# Nanobody edits against a DUF3019 domain-containing protein

Target, a DUF3019 domain-containing protein from Gammaproteobacteria: MKNKYQFIFSIFLLSILQASIAAGQDHKGSITLSLKPKECVVFKEGDKCYASVKVKWSASESNAICLFRNPGGVKLECWSGVSDGRFSEDLVMEEPVDYYLANAGDSEILIKQTLTLSWVYEKSSRPEQTWRIF

Starting nanobody: QVQLVESGGGSVQAGGSLRLSCAASGYTSIILSMAWFRQAPGKGDERVAVILIAVGETNYADSVKGRFTISQDNAKNTVYLQMNSLKPEDTALYYCASITWDPNGQIEYNWGQGTQVTVSS

This is the structural model for those sequences.
Amino acid sequence: MKNKYQFIFSIFLLSILQASIAAGQDHKGSITLSLKPKECVVFKEGDKCYASVKVKWSASESNAICLFRNPGGVKLECWSGVSDGRFSEDLVMEEPVDYYLANAGDSEILIKQTLTLSWVYEKSSRPEQTWRIF
Amino acid sequence: QVQLVESGGGSVQAGGSLRLSCAASGYTSIILSMAWFRQAPGKGDERVAVILIAVGETNYADSVKGRFTISQDNAKNTVYLQMNSLKPEDTALYYCASITWDPNGQIEYNWGQGTQVTVSS
């Protein structure tokens, strides 16, 4: 039997962004992709999660690129002649979702970010029912 | 911070109905979802029903499907649990919970104190 609970996630964007960027492996001149939010949270594993997602990218050079979403390989938006872009959508998700940029011409994947799905595992934030004892 | 207040609990005979309400107030966060949980004597908590506030999608525990309905009134920041065909095993403390985004982008979880439901044979 599981006696422990898992903590509710707290998001500190500044430190996580710095740790997760593989800047030394930027083979495409410096390209970034960011998601807001980075995590969608539900009460119970298996529940659907609603997210209003904002996606931003920037690059050191202008490119012909498209934004996609997995699962499904869904093409969301393409840009050419620019070095940054934004996209927004509302999403109901049942599993983690990947957003990725790919070259418009050959579909080479340049960078990926995952919108994770997490759930509340613990009941510790609800007041314990100790008042019932008396 | 979000504050949740339940009402509508009470005693009813098996086969009866009750409607619970959960009013949310006092927040600067966006409410993403709300749920009803129950805790029966000697048992752990069970997530009974959930609603995604922005889109109205719902899900239910198997034990209550077809008998309970969660709904919302966006104008009142209130969710309801309509409980029909009640059984003695539905006896529990029912409480609502919320998942919200605060203005700093952090996830918050809030729980109400609960309202007692007692179903007699």
């Amino acid at each position: 039997m599981k006696n422990k609970y898992q903590f509710i996630f707290s998001i500190f964007l500044l430190s996580i962004l710095q740790a997760s960027i593989a800047a030394g492996q930027d083979h495409k001149g410096s390209i970034t992709l960011s998601l807001k939010p980075k995590e969608c949270v539900v009460f119970k594993e298996g529940d659907k999660c609603y997210a209003s997602v904002k996606v931003k990218w920037s690059a050191s050079e202008s490119n012909a690129i498209c934004l996609f979403r997995n699962p499904g390989g869904v093409k969301l938006e393409c840009w050419s002649g620019v070095s940054d872009g934004r996209f927004s959508e509302d999403l109901v998700m049942e599993e983690p979702v990947d957003y990725y940029l790919a070259n418009a011409g050959d579909s080479e994947i340049l960078i990926k970010q995952t919108l994770t799905l997490s759930w509340v595992y613990e009941k510790s934030s609800r007041p314990e029912q100790t008042w019932r004892i008396f | 911070q979000v504050q949740l207040v339940e009402s509508g609990g009470g005693s009813v005979q098996a086969g009866g109905s009750l409607r619970l309400s959960c009013a949310a107030s006092g927040y600067t966060s966006i409410i993403l979802s709300m749920a009803w949980f129950r805790q029966a004597p000697g048992k752990g908590d069970e997530r009974v029903a959930v609603i995604l506030i922005a889109v109205g999608e719902t899900n239910y525990a198997d034990s209550v499907k077809g008998r309970f309905t969660i709904s919302q009134d966006n104008a009142k920041n209130t969710v309801y649990l309509q409980m029909n065909s009640l059984k003695p095993e539905d006896t529990a403390l029912y409480y609502c919970a919320s998942i919200t985004w605060d203005p700093n982008g952090q996830i918050e979880y809030n729980w109400g104190q609960g309202t007692q439901v007692t179903v007699s044979s």

The site comprises a nonpolar patch (target P37, V41, V42, F43, Y50, V92 and V120) and charged neighbors, including target K36, K44, D47 and K48. Binder A35, F37, V50, A97 and I99 surround target F43. CDR2 covers target K48 and Y50, while CDR3 reaches target P37, V41 and V120.

All effects on binding described here, like the structures, come from computational prediction rather than experiment. Numbering is sequential along each chain, not by antibody convention. Every edit is on the binder, and each mutant is compared with the parent sequence, the best design so far.

## 1. S33->Y/I99->K

Computed binding goes down. The parent's I99 rests against target V41, V42 and F43, while binder S33 only grazes that phenylalanine. The mutant cannot be placed reliably; a buried charge or crowding by tyrosine could be responsible.

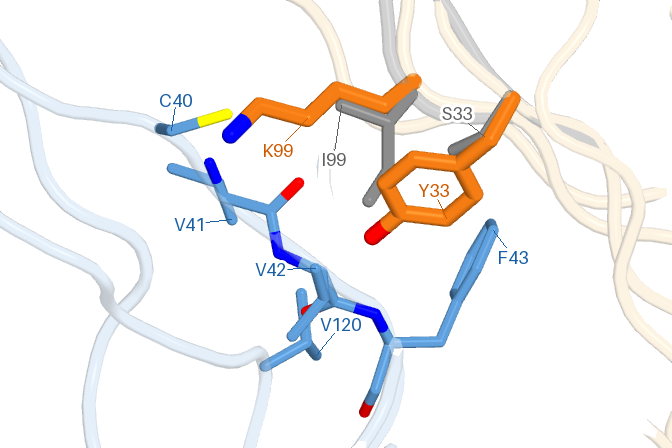
S33->Y/I99->K overlaid on the parent's pose, with old side chains gray, new ones orange, and target residues, including V41, V42 and F43, blue. Throughout, dashed lines are the polar contacts of just the one model drawn; the text counts only contacts that most of the models share.

## 2. A35->L/V55->Y

This pair is strongly disfavored by the calculation. Binder A35 originally meets target F43, and binder V55 meets target Y50 and V92. Either larger replacement may fit poorly, but no dependable complex emerges to show which.

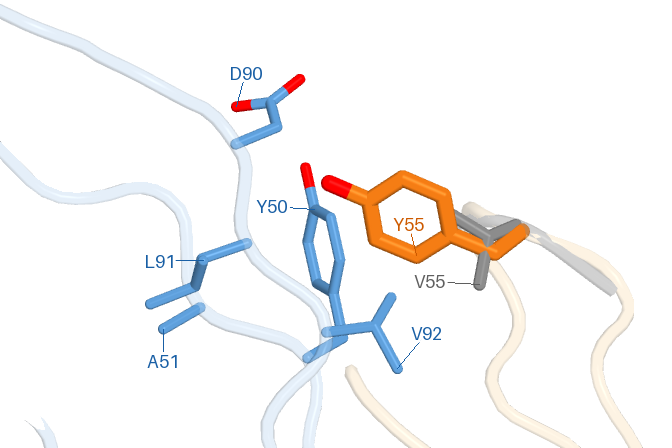
V55->Y overlaid on the parent's pose, near target Y50 and V92.

## 3. L52->K/Y109->N

The predicted effect is strongly negative. In the parent, L52 lies against target K48 and Y50, and Y109 against target V41 and V120. Polar replacements plausibly sacrifice nonpolar contact, though the mutant's placement is uncertain.

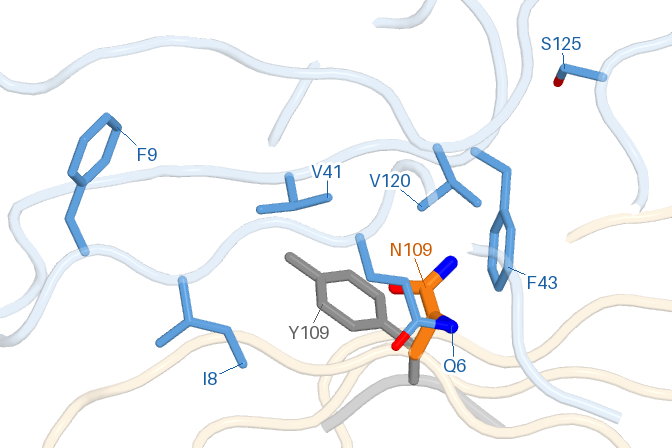
Y109->N with target V41, F43 and V120.

## 4. I107->P

This CDR3 edit is predicted to strengthen binding and enters the parent sequence. Proline keeps isoleucine's contact with target V41, the binder shifts, and its P103 gains a backbone hydrogen bond to target K36. Proline's restricted backbone may favor a suitable loop shape.

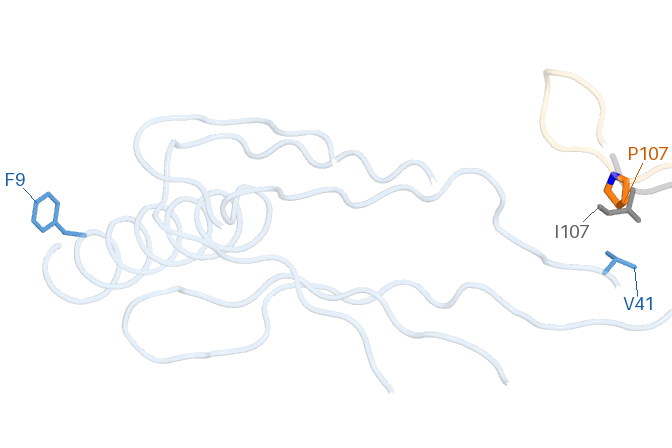
I107->P with target F9 and V41.

## 5. P103->D

Computed binding is about level, so the parent sequence stays. The binder moves, and aspartate hardly reaches target K36, forming no salt bridge in place of proline's backbone hydrogen bond. That bond therefore seems dispensable.

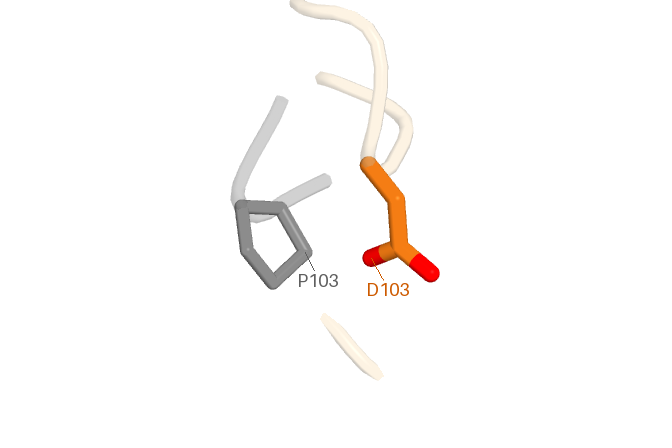
P103->D, with no target residue close enough to draw.

## 6. A35->D/Y109->P

The predicted effect is neutral, and neither edit is kept. Binder D35 retains contact with target F43 but approaches the like-charged target D47. In a shifted complex, position 109 trades target V41 and V120 for F43, which binder V50 releases. Gains and losses may cancel.

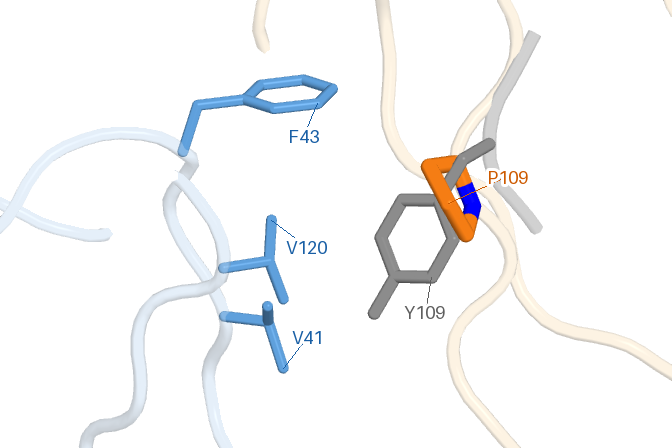
Y109->P with target V41, F43 and V120.

## 7. I99->Y

Computed binding goes down sharply. Isoleucine spans target V41, V42 and F43, whereas tyrosine yields no trustworthy arrangement. This single edit suggests that the space suits a compact aliphatic side chain better than a large ring.

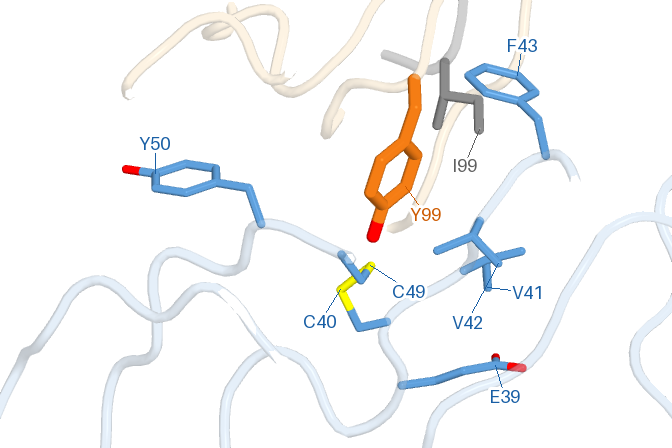
I99->Y with target V41, V42, F43 and Y50.

## 8. W101->Y/Y109->I

The calculation favors this mutant, which becomes the parent sequence. Binder W101 touches target K36 and P37; tyrosine keeps the latter and hydrogen-bonds to the target E39 backbone. Position 109 retains target V120 but leaves V41. The new bond or the smaller side chains may help, but the edits cannot be separated.

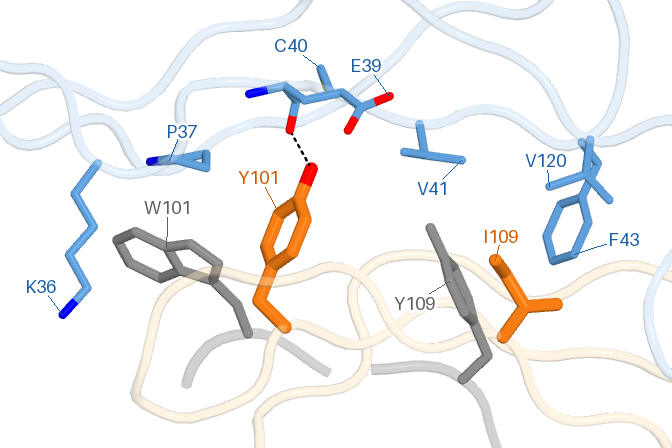
W101->Y/Y109->I with target P37, E39, V41 and V120.

## 9. L52->I/V55->I

Predicted binding hardly changes, and the parent sequence stands. Binder I52 meets target K48 and Y50 as leucine does. Position 55 keeps target Y50 but loses V92, while binder W111 gains target P127. These conservative swaps appear to preserve the nonpolar surface.

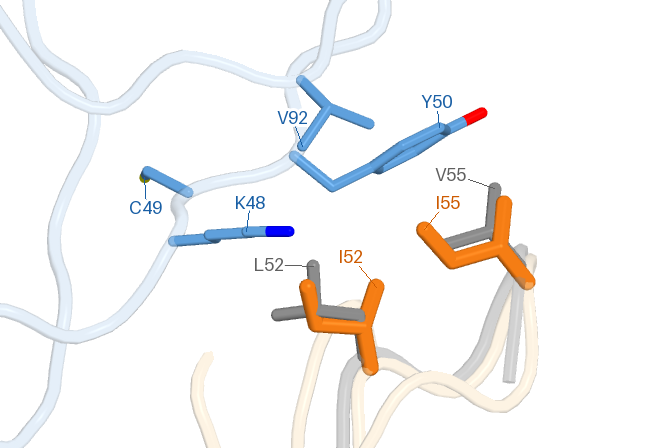
L52->I/V55->I with target K48, Y50 and V92.

## 10. S33->H/L52->P

These edits are predicted to weaken binding. Histidine reaches target F43 and Y50, but proline gives up target K48. The binder shifts, and its L32, A54 and V55 all leave target Y50. These losses apparently outweigh the gains, including a backbone hydrogen bond between binder E57 and target Y50.

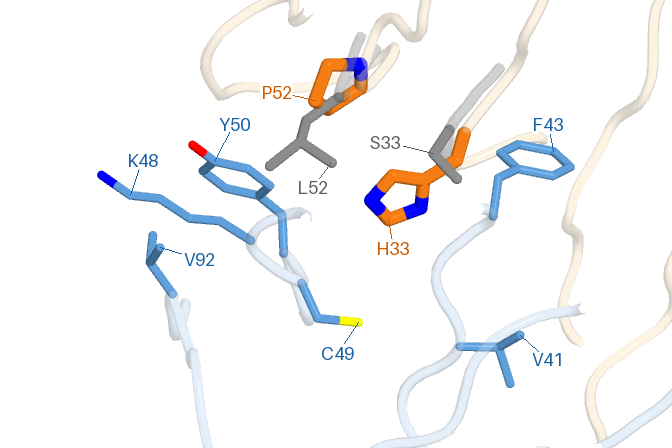
S33->H/L52->P with target F43, K48 and Y50.

## 11. L32->Y/S98->R

The calculation shows no clear preference, so neither edit is retained. Tyrosine takes over leucine's contact with target Y50, and arginine, like serine, only skims target F43. Binder P103 loses its hydrogen bond to target K36 without evident cost.

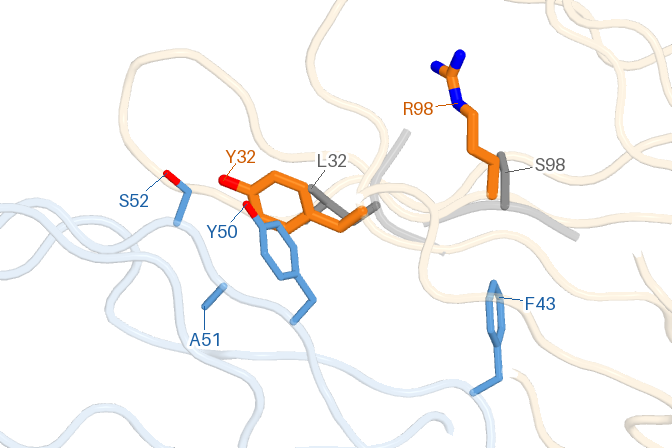
L32->Y/S98->R with target F43 and Y50.

## 12. S33->R

This edit is predicted to weaken binding greatly. Unlike serine, arginine presses against target F43 and hydrogen-bonds to the backbone of target V41 and Y50, while binder L52 loses target Y50. The contacts do not explain so large a drop; fitting a bulky, charged group here may be costly.

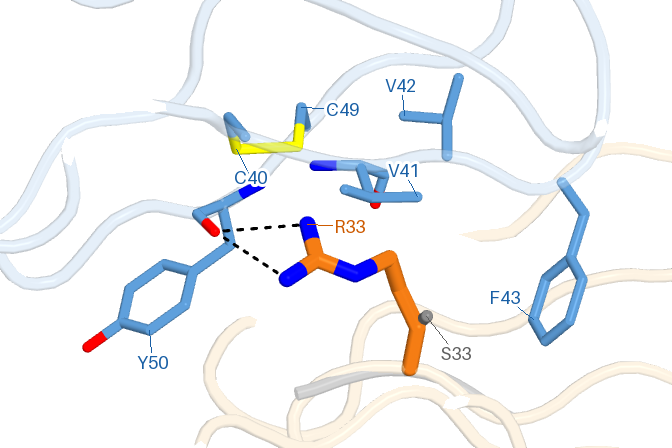
S33->R near target V41, F43 and Y50, with the parent overlaid on the mutant's pose.

## 13. M34->W/A97->W

The calculation heavily disfavors this mutant. In the parent, A97 sits against target F43, which M34 scarcely reaches. Two tryptophans may overfill the interface or disturb the nanobody's core, but there is no reliable geometry to inspect.

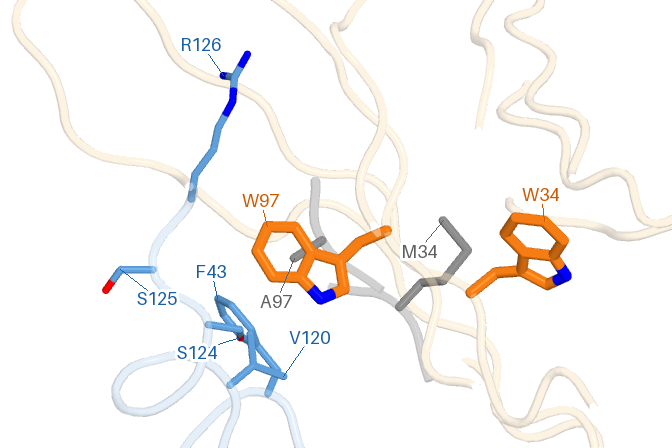
M34->W/A97->W with target F43, V120 and R126.

## 14. L32->T/L52->I

Computed binding goes up, and both edits join the parent sequence. Both positions still touch target Y50, and isoleucine keeps target K48. As the binder shifts, its E57 settles against that lysine, its V55 leaves target V92, and its Y101 loses the bond to target E39. Since L52->I also appears in neutral mutant 9, threonine or the combination may matter.

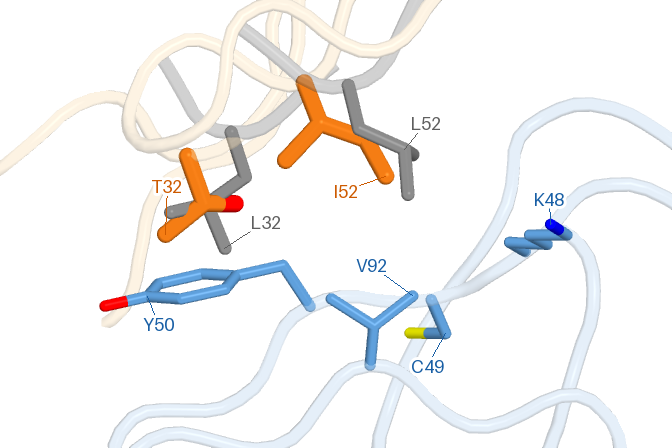
L32->T/L52->I with target K48, Y50 and V92.

## 15. T32->A/N104->E

The predicted effect is negligible, and the parent sequence remains. Alanine largely gives up target Y50, and glutamate stays as marginal to target K36 as asparagine. Other contacts with target K36, K48 and V120 disappear, so the contacts alone do not explain the tie.

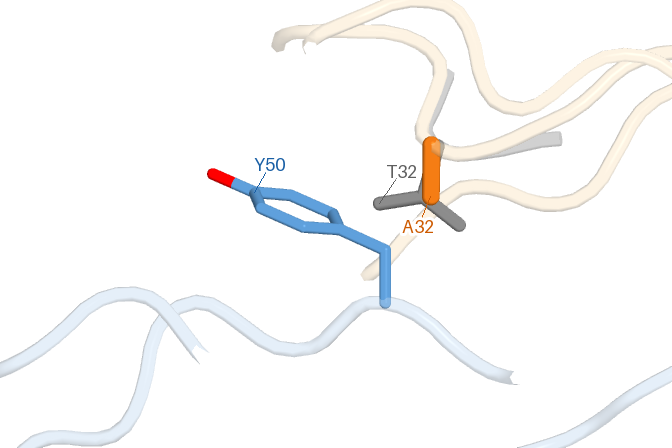
T32->A with target Y50.

## 16. T32->S

Computed binding holds steady, and the edit is not adopted. Serine exchanges threonine's packing against target Y50 for a hydrogen bond to its backbone, possibly an even trade. Binder D45 gains target S125, while binder P103 loses its bond to target K36.

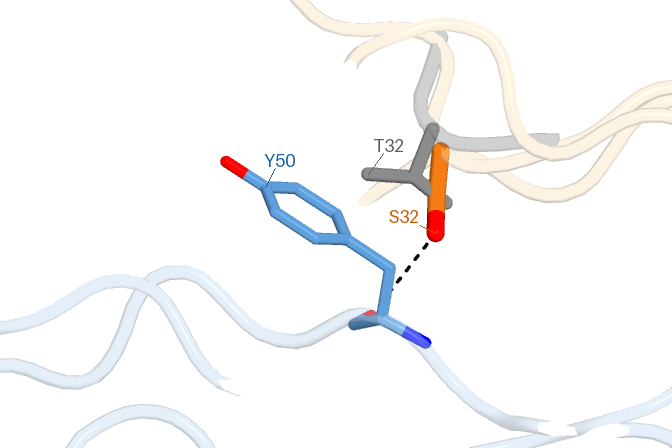
T32->S with target Y50.

## 17. S33->T/G105->E

Here the predicted effect is negative. Threonine engages target F43 more closely, as glutamate does target K36 and P37. However, the binder shifts, separating its V50 from target F43 and breaking its P103 hydrogen bond. Added bulk at either position may displace existing contacts.

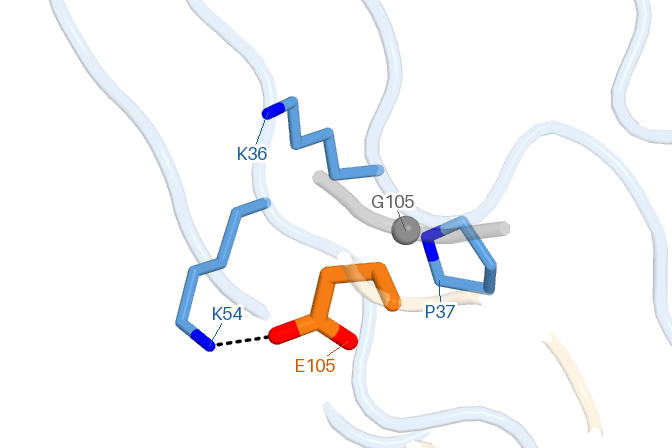
G105->E with target K36, P37 and K54.

## 18. I52->V/G105->P

Computed binding goes down steeply. Valine keeps target Y50 but loses K48, and the shifted binder forfeits its E57 salt bridge and P103 hydrogen bond. Position 105 remains peripheral, moving from target K36 and P37 toward E39. Valine's shorter reach or the loss of glycine's flexibility could contribute.

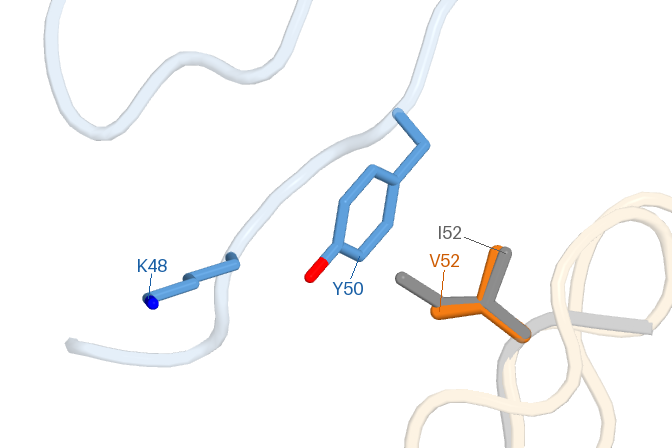
I52->V near target K48 and Y50, with the parent overlaid on the mutant's pose.

## Final design and target preferences

Mutant 14 is the best overall, carrying L32->T/L52->I/W101->Y/I107->P/Y109->I. Its computed binding is far better than the starting design's, and its interface is confidently predicted.

Final sequence: QVQLVESGGGSVQAGGSLRLSCAASGYTSIITSMAWFRQAPGKGDERVAVIIIAVGETNYADSVKGRFTISQDNAKNTVYLQMNSLKPEDTALYYCASITYDPNGQPEINWGQGTQVTVSS

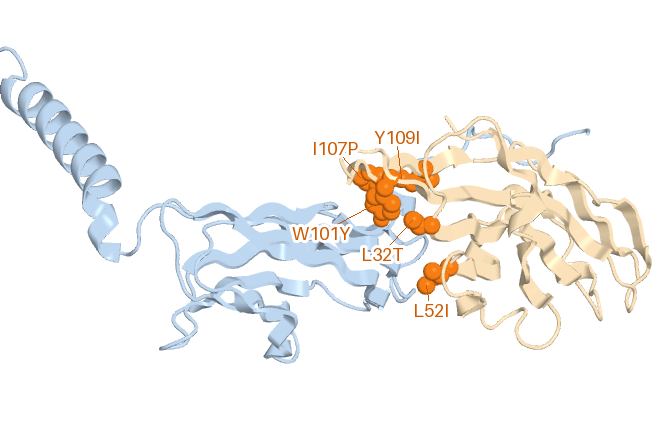
The final complex, with the target pale blue, the binder pale orange and the changed side chains as orange spheres.

The predictions favor a close, nonpolar fit around target F43, supplied by binder A35, F37, V50, A97 and I99. Beside it, they favor leucine or isoleucine at binder position 52 against target K48 and Y50, with salt bridges retained from binder E57 to target K48 and binder R47 to target D47. Binder position 32 accepts varied side chains, with threonine, serine and the alanine-containing pair faring alike. In CDR3, the favored combination places Y101 against target P37, hydrogen-bonded to the target V41 backbone, P107 against target V41, and I109 against target V120.

The calculations argue most directly against tyrosine at binder position 99 and arginine at 33, where every mutant that enlarges the serine is disfavored. Paired edits add less certain warnings against lysine at 99, lysine, proline or valine at 52, bulky residues at 34, 35, 55 or 97, and replacing G105. Added contacts alone do not ensure better predicted binding, particularly when existing ones around target F43, K48 and Y50 are lost.